# Mutating an antibody Fv against the SRO4 RST domain

The target was the RST domain of probable inactive poly [ADP-ribose] polymerase SRO4 from Arabidopsis thaliana.

Target sequence (residues unprefixed): KNPKSPWISFPVLINSISKFLNQSQIRLIHKHYKEHQDRRISRCELIQRLRSITGDSLLVQIIKSVGQKVHK

Starting Fv (heavy chain H:, light chain L:, each numbered sequentially): VH: QVQLVQSGAEVKKPGASVKVSCKAFGYTFTSSLIHWVRQAPGQGLEWVGWIQPDRGVTNYAQKFQGRVTMTRDTSISTAYMELSRLRSDDTAVYYCARLDISLSRFDIWGQGTMVTVSS VL: DIQMTQSPSSVSASVGDRVTIACRASESVSKLLNWYQQRPGKAPQLLIYAASRLQSGVPSRFSGSGSGTDFTLTINSLQPEDFATYYCQQADLPRGTFGGGTKLEIK

This is the structural model for those sequences.
């Protein structure tokens, strides 16, 4: 998790997360992202749905991985 | 110290199943993926799949889909790989390895479990 | 899927030599490339991650370089214990895609 960097966009985060998911989970994440783009769910709700799919531990590690690649 | 310890060698007949265990020591088991990689005699490394111990989510190589099942028991920090309908070309050493997601590396490997499939 | 090609498949060298092993990815993996050493009868051990970062406990005679599609592992001043097979692995996808291996033989 990189709580000090609010600039990770959802497309970047979703692309990184997808590397560790199966196809049905990837489809579900894209469905939730589309719901967010259509304003049917809030940013907070999207984040919660991503957490429920990945679990907190996996999500935190992926966010750290993205942050380390950017700042290397 | 951080390590992965695997169950002992197995000899099986074609058509049987085998279940290999991989016990984690020295780190928080649920914080890392466990990958399974096999190596047939004299051959290179072949990825079988991974399990996320926290939620039990799995991803298998297409070649093994339908024959492999990966599970875990978080109370004893142990991952399992079960391969069914064994064939002679499943003869290999099966390794478990920890993926450090943040650094994208397999930093800890089990010692390997030889599975021999012969009639 | 990303294919990893290693060359050479084997190499013979003397103690003290400098050896270079190449790895090519079929598409860019940025710096997400790892190197492993496997001694006969043993599990693989991580040597290098992120193309050039040395894993803790690995001697400094090992080094890695490259980015994108072309990567090298270099062993300076080859030692008898370096007899092993070396594998590259793309780390951009966690599916464990490995190169075919390079067997290093010490004369």
């Amino acid at each position: 998790k990189n709580p000090k960097s609010p600039w990770i966009s959802f497309p970047v985060l979703i692309n990184s997360i997808s590397k560790f998911l199966n196809q049905s989970q990837i489809r579900l994440i894209h469905k939730h992202y589309k719901e967010h783009q259509d304003r049917r769910i809030s940013r907070c709700e999207l984040i919660q749905r991503l957490r429920s799919i990945t679990g907190d531990s996996l999500l935190v590690q992926i966010i750290k991985s993205v942050g380390q690649k950017v700042h290397k | 110290q951080v390590q992965l310890v695997q169950s002992g060698a197995e000899v099986k007949k074609p058509g049987a199943s085998v279940k290999v265990s991989c016990k984690a020591f020295g780190y928080t088991f649920t914080s890392s993926l466990i990958h399974w990689v096999r190596q047939a005699p004299g051959q290179g490394l072949e990825w079988v799949g991974w399990i996320q111990p926290d939620r039990g989510v799995t991803n298998y190589a297409q070649k093994f889909q339908g024959r492999v099942t990966m599970t875990r028991d978080t109370s004893i920090s142990t991952a399992y790989m079960e391969l069914s309908r064994l064939r002679s070309d499943d003869t290999a050493v099966y390794y478990c390895a920890r993926l450090d997601i943040s650094l994208s590396r397999f930093d800890i490997w089990g010692q390997g479990t030889m599975v021999t499939v012969s009639s | 899927d990303i294919q990893m090609t290693q060359s050479p498949s084997s190499v013979s060298a003397s103690v003290g030599d400098r050896v270079t092993i190449a790895c090519r990815a079929s598409e860019s993996v940025s710096k997400l490339l790892n190197w492993y050493q496997q001694r006969p009868g043993k599990a693989p051990q991580l040597l290098i991650y992120a193309a050039s970062r040395l894993q803790s406990g690995v001697p400094s005679r090992f080094s890695g370089s490259g980015s994108g599609t072309d990567f090298t592992l270099t062993i300076n001043s080859l030692q008898p214990e370096d007899f092993a097979t070396y594998y590259c692995q793309q780390a951009d996808l966690p599916r464990g895609t490995f190169g075919g291996g390079t067997k290093l033989e010490i004369k």

Every structure and effect reported here came from a computed prediction of the interface, not from measurement.

1. The H:W50->M mutant was predicted to be a worse binder than the running best, at this point the starting Fv. The mutation replaced a broad aromatic ring in CDR-H2 with a slimmer, flexible chain, which may have offered less packing surface. Neither Fv could be placed reliably on the target, so contacts could not confirm this.

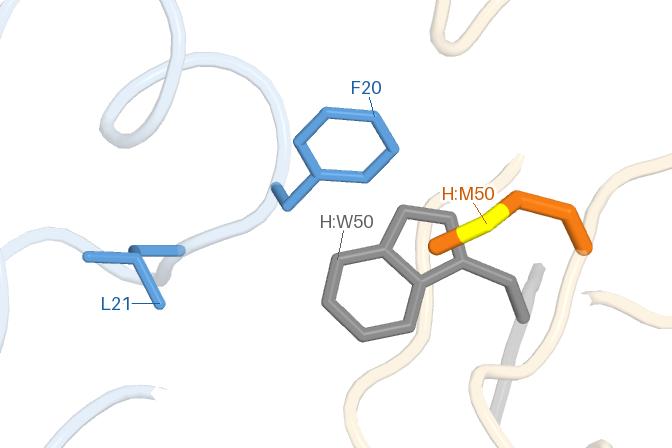
H:W50->M near target F20 and L21, with the old side chain in gray, the new one in orange and target residues in blue. In every panel, a dashed line is a polar contact in that particular model; only those that persist from model to model count as bonds in the text.

2. Given H:S102->Q, the Fv was expected to bind the target less well. This CDR-H3 position stayed polar but grew longer, so crowding was one possible cause. The binding mode remained uncertain before and after.

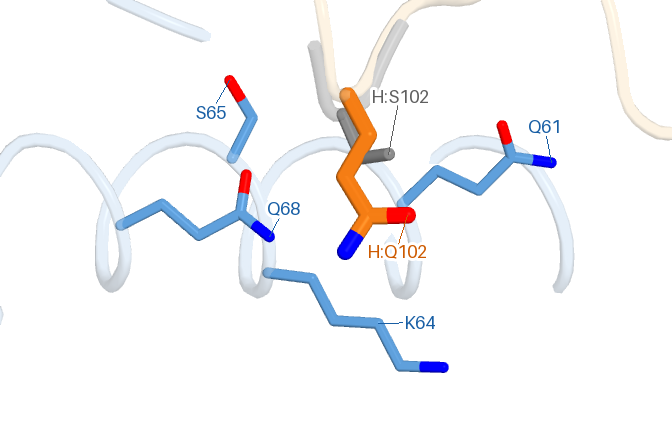
H:S102->Q with target Q61, K64, S65 and Q68.

3. L:P94->Y was computed to be unfavorable for binding. Proline restricts the backbone, and replacing it with a bulky tyrosine may have altered the shape of CDR-L3. There were no dependable contacts to compare.

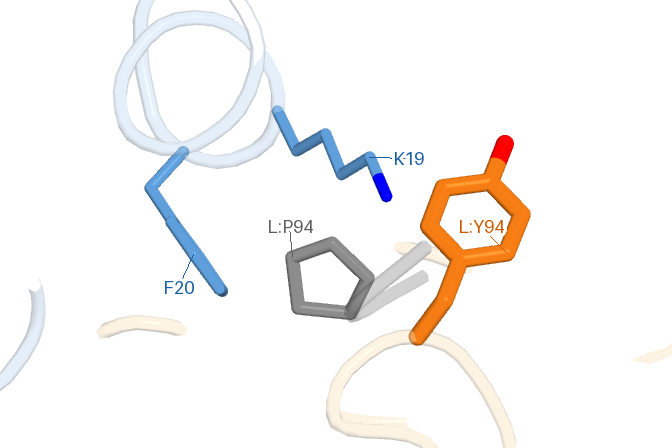
L:P94->Y with target K19 and F20.

4. For H:Q52->V + H:R55->Y + L:L32->E, the predicted affinity declined. CDR-H2 lost an amide and a positive charge, while CDR-L1 exchanged a hydrophobic side chain for an acid. With the complex still ill defined and the mutations made together, none could be singled out.

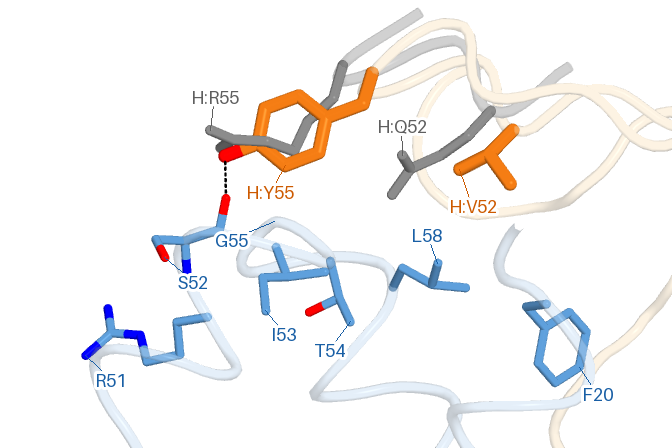
H:Q52->V + H:R55->Y with target F20, R51 through G55, and L58.

5. The H:F106->L mutant was modelled as about as good a binder as the running best, and was not kept. The original phenylalanine's contacts were uncertain, and the leucine made no lasting contact with the target. This CDR-H3 position appeared to tolerate a smaller hydrophobic residue.

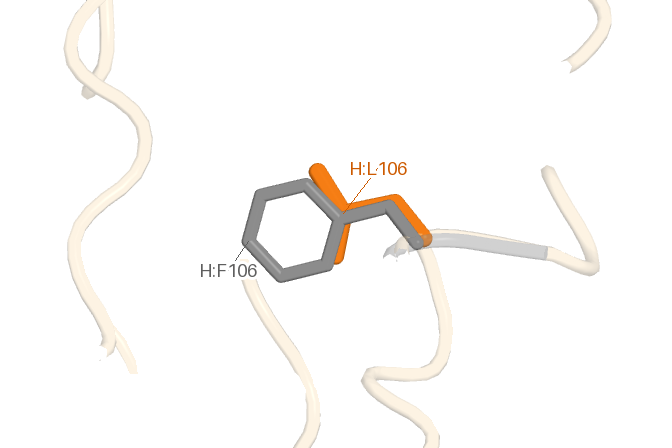
H:F106->L, with no target residue close enough to draw.

6. With H:I101->L, the Fv was predicted to bind more weakly. The two residues share their size and hydrophobicity but branch differently, which suggested that shape mattered at this CDR-H3 position. Neither version had a clear placement on the target.

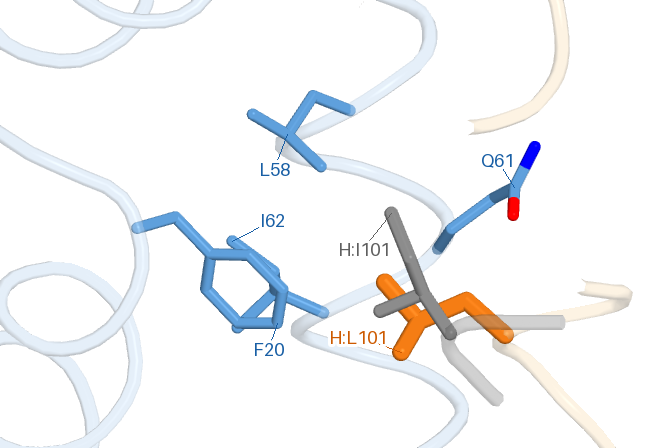
H:I101->L with target F20, L58, Q61 and I62.

7. H:L99->K had an unfavorable effect on computed binding. It put a positive charge in place of a hydrophobic residue near the start of CDR-H3. Burying a lysine without a partner is costly, though the structures were too uncertain to show whether that happened.

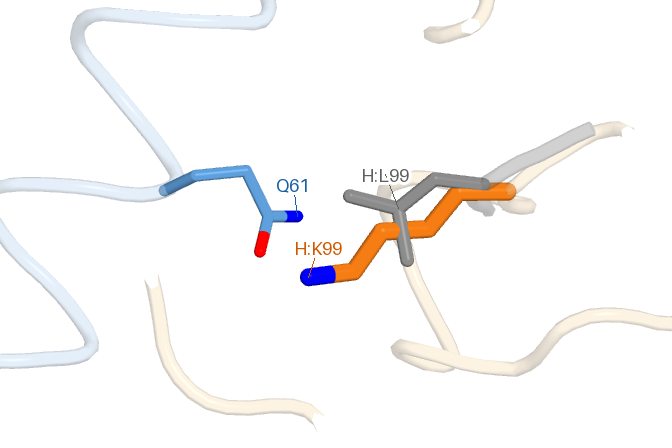
H:L99->K with target Q61, the old binder superimposed on the new pose.

8. For H:T30->Q + H:L33->V + L:P94->Y, the modelled affinity fell, again without trustworthy contacts. One CDR-H1 side chain grew longer and another shorter. L:P94->Y had already been unfavorable alone and may have contributed, but the separate effects of the heavy-chain mutations remained unknown.

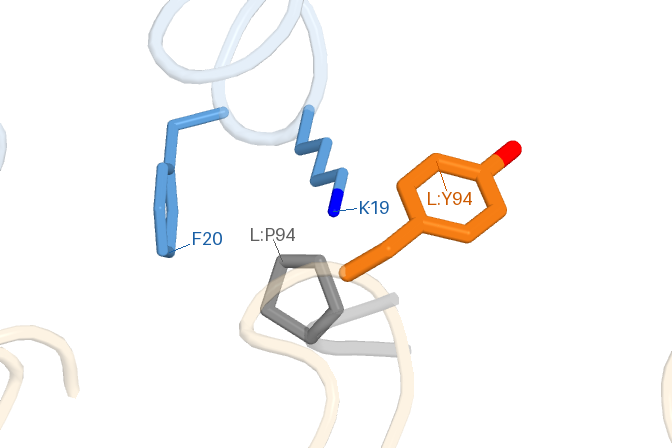
L:P94->Y in the combined mutant, with target K19 and F20.

9. The H:L103->R mutant was predicted to bind about as well as the running best, and was not carried forward. Exchanging a hydrophobic residue for a charged one with so little effect suggested a permissive spot in CDR-H3, although the binding geometry stayed unresolved.

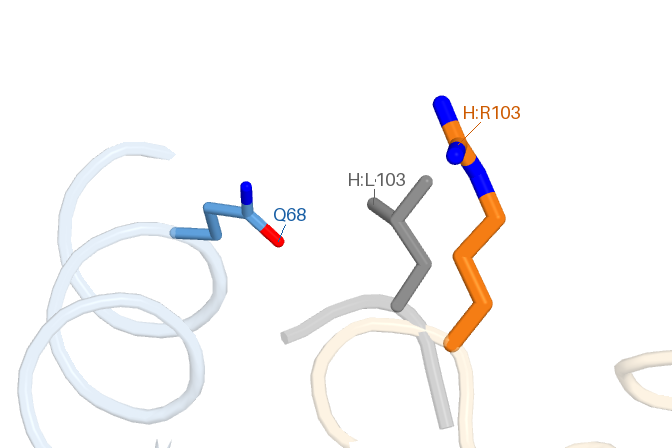
H:L103->R with target Q68.

10. Given H:I101->M, the Fv was expected to bind worse. Methionine kept the position hydrophobic but was unbranched and more flexible. No reliable contacts explained the result; as with leucine, hydrophobicity alone seemed insufficient.

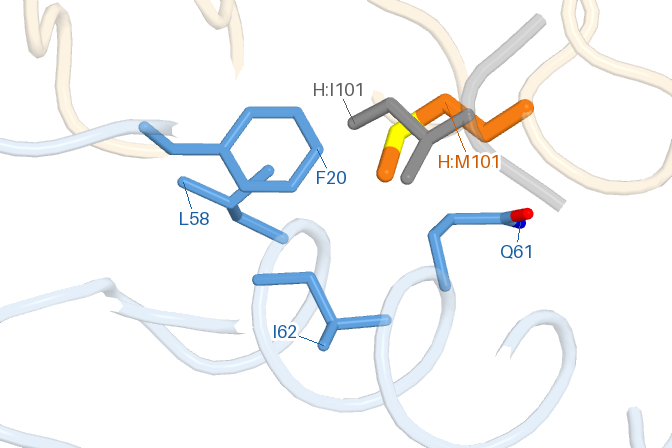
H:I101->M with target F20, L58, Q61 and I62.

11. H:I101->N was predicted to be unfavorable. It introduced a polar amide, and the complex remained poorly defined. Leucine, methionine and asparagine had all fallen short, suggesting a preference for isoleucine's hydrophobic, beta-branched shape. The starting Fv was still the running best.

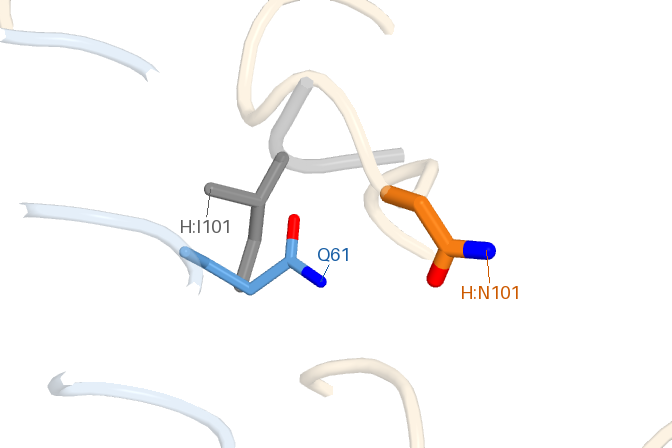
H:I101->N with target Q61, the old binder superimposed on the new pose.

12. For H:S31->D + L:R53->K + L:R95->L, the predicted affinity improved, and this mutant became the running best. The previously uncertain complex now had a defined arrangement. In CDR-H1, H:D31 formed a hydrogen bond to S57 and a backbone hydrogen bond to Q61. L:K53 in CDR-L2 and L:L95 in CDR-L3 did not touch the target consistently. Aspartate is a good acceptor for a serine hydroxyl, but the light-chain mutations could have helped indirectly, so the credit belonged to the set.

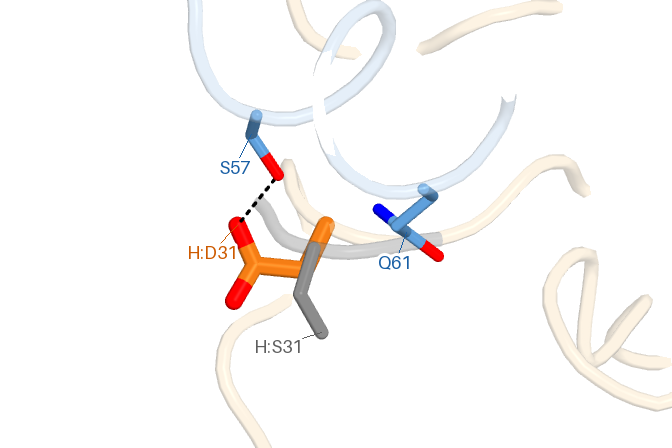
H:S31->D with target S57 and Q61.

13. The H:L33->Y + H:Q52->W + H:R55->F mutant was modelled as a far worse binder than the running best. Beforehand, H:L33 had rested against F20, H:Q52 had grazed L58, and H:R55 had hydrogen-bonded to the backbone of S52. Afterward, the Fv no longer had a reliable placement. The aromatic rings may have crowded the site, and phenylalanine could not supply arginine's side-chain hydrogen bond, but no single cause was isolated.

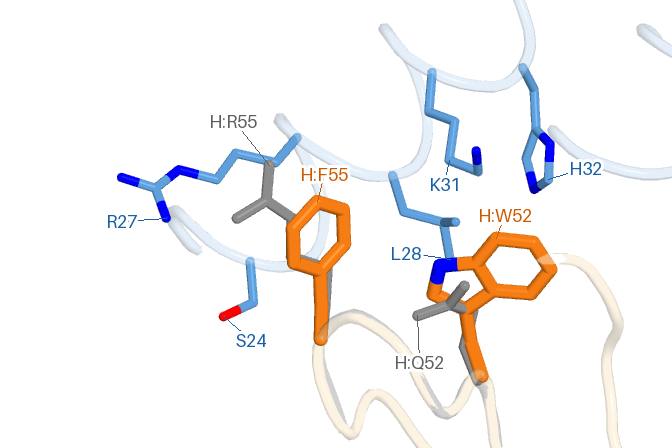
H:Q52->W + H:R55->F with target S24, R27, L28, K31 and H32, the old binder superimposed on the new pose.

14. With L:L93->P, the Fv was expected to bind better, and the mutation joined the running best. Both leucine and proline packed against F20 from CDR-L3, while L:L32 gained a contact with K69. Proline may have stiffened the loop in a useful shape, preserving the hydrophobic contact while letting neighboring CDR-L1 settle against the target.

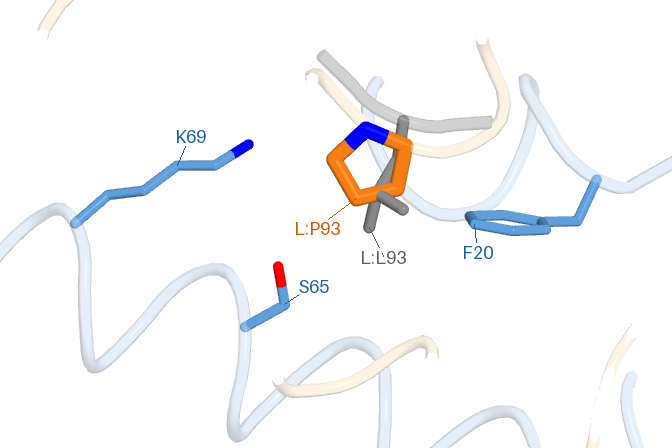
L:L93->P with target F20, S65 and K69.

15. L:D92->E was computed to be unfavorable and was dropped. Either acid at this CDR-L3 position formed salt bridges with K19 and K69. Elsewhere, H:Q52 gained packing against L58, but H:I101 lost its contact with F20 and L:L32 lost its contact with K69. Glutamate's extra methylene may have shifted the Fv, preserving the charge pairs at the expense of the surrounding fit.

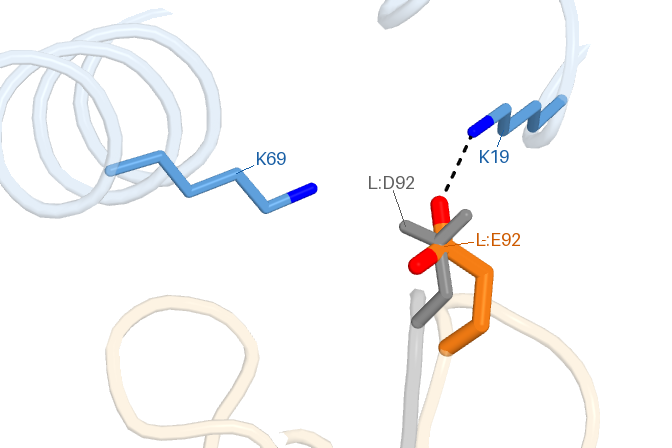
L:D92->E with target K19 and K69.

16. For H:Q52->R, the modelled affinity rose, giving a new running best. Glutamine had only brushed L58. Arginine packed against both F20 and L58 and hydrogen-bonded to the backbones of F20 and T54, while H:I101 also gained contact with L58. A long aliphatic stem ending in hydrogen-bond donors probably suited this mix of hydrophobic side chains and backbone carbonyls. Valine and tryptophan lacked that combination, though they had been tried only alongside other mutations.

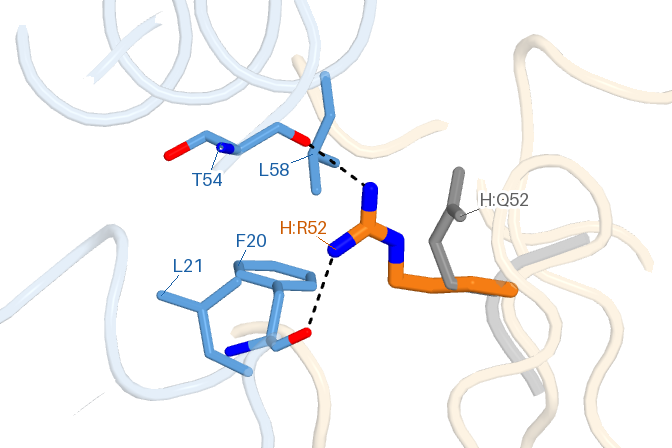
H:Q52->R with target F20, L21, T54 and L58.

17. The L:V29->I mutant was predicted to be about as good a binder as the running best, and was not adopted. Neither side chain at this CDR-L1 position engaged the target steadily. H:S102 gained a backbone hydrogen bond to Q68, without a clear benefit.

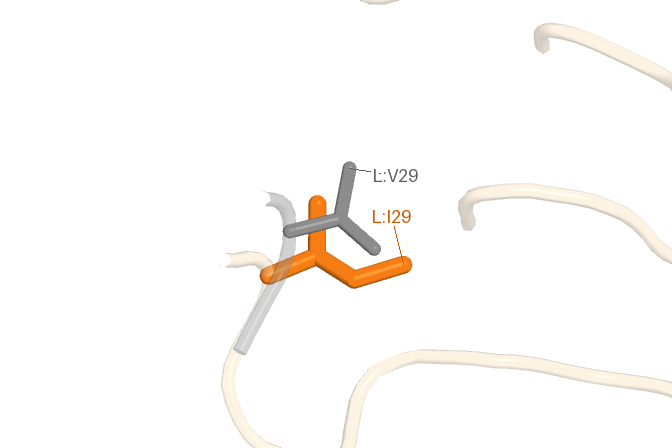
L:V29->I, with no target residue close enough to draw.

The overall best was mutant 16, which carried H:S31->D + H:Q52->R + L:R53->K + L:L93->P + L:R95->L. It was predicted to bind far better than the starting Fv, with moderate confidence in the modelled interface.

Final Fv: VH: QVQLVQSGAEVKKPGASVKVSCKAFGYTFTDSLIHWVRQAPGQGLEWVGWIRPDRGVTNYAQKFQGRVTMTRDTSISTAYMELSRLRSDDTAVYYCARLDISLSRFDIWGQGTMVTVSS VL: DIQMTQSPSSVSASVGDRVTIACRASESVSKLLNWYQQRPGKAPQLLIYAASKLQSGVPSRFSGSGSGTDFTLTINSLQPEDFATYYCQQADPPLGTFGGGTKLEIK

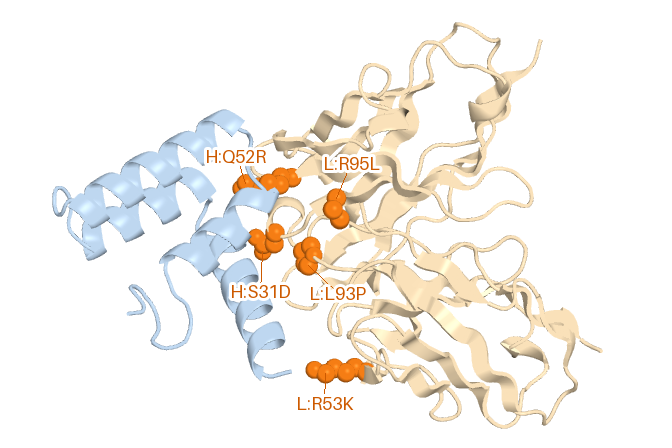
The final complex, with the target in pale blue, the binder in pale orange and side chains that differ from the start as orange spheres.

The predictions favored a binder that surrounded target F20 with nonpolar surface, supplied by H:L33, H:W50, H:I101, L:P93, L:P94 and H:R52. H:V57 extended this patch to L21, and the beta-branched H:I101 also reached L58 and Q61. The small H:S102 lay against Q61 and K64, and the hydrophobic L:L32 against K69.

Among polar contacts, the predictions favored long hydrogen-bond donors in CDR-H2, with H:R52 reaching the backbones of F20 and T54, and H:R55 those of S52 and I53. Short acids served elsewhere, with H:D31 hydrogen-bonding to S57 and L:D92 pairing with K19 and K69.

The predictions disfavored methionine at H:W50, tyrosine at L:P94, lysine at H:L99, and every replacement tried at H:I101. They also went against lengthening H:S102 to glutamine or L:D92 to glutamate, and most strongly against placing aromatic rings at H:33, H:52 and H:55 together.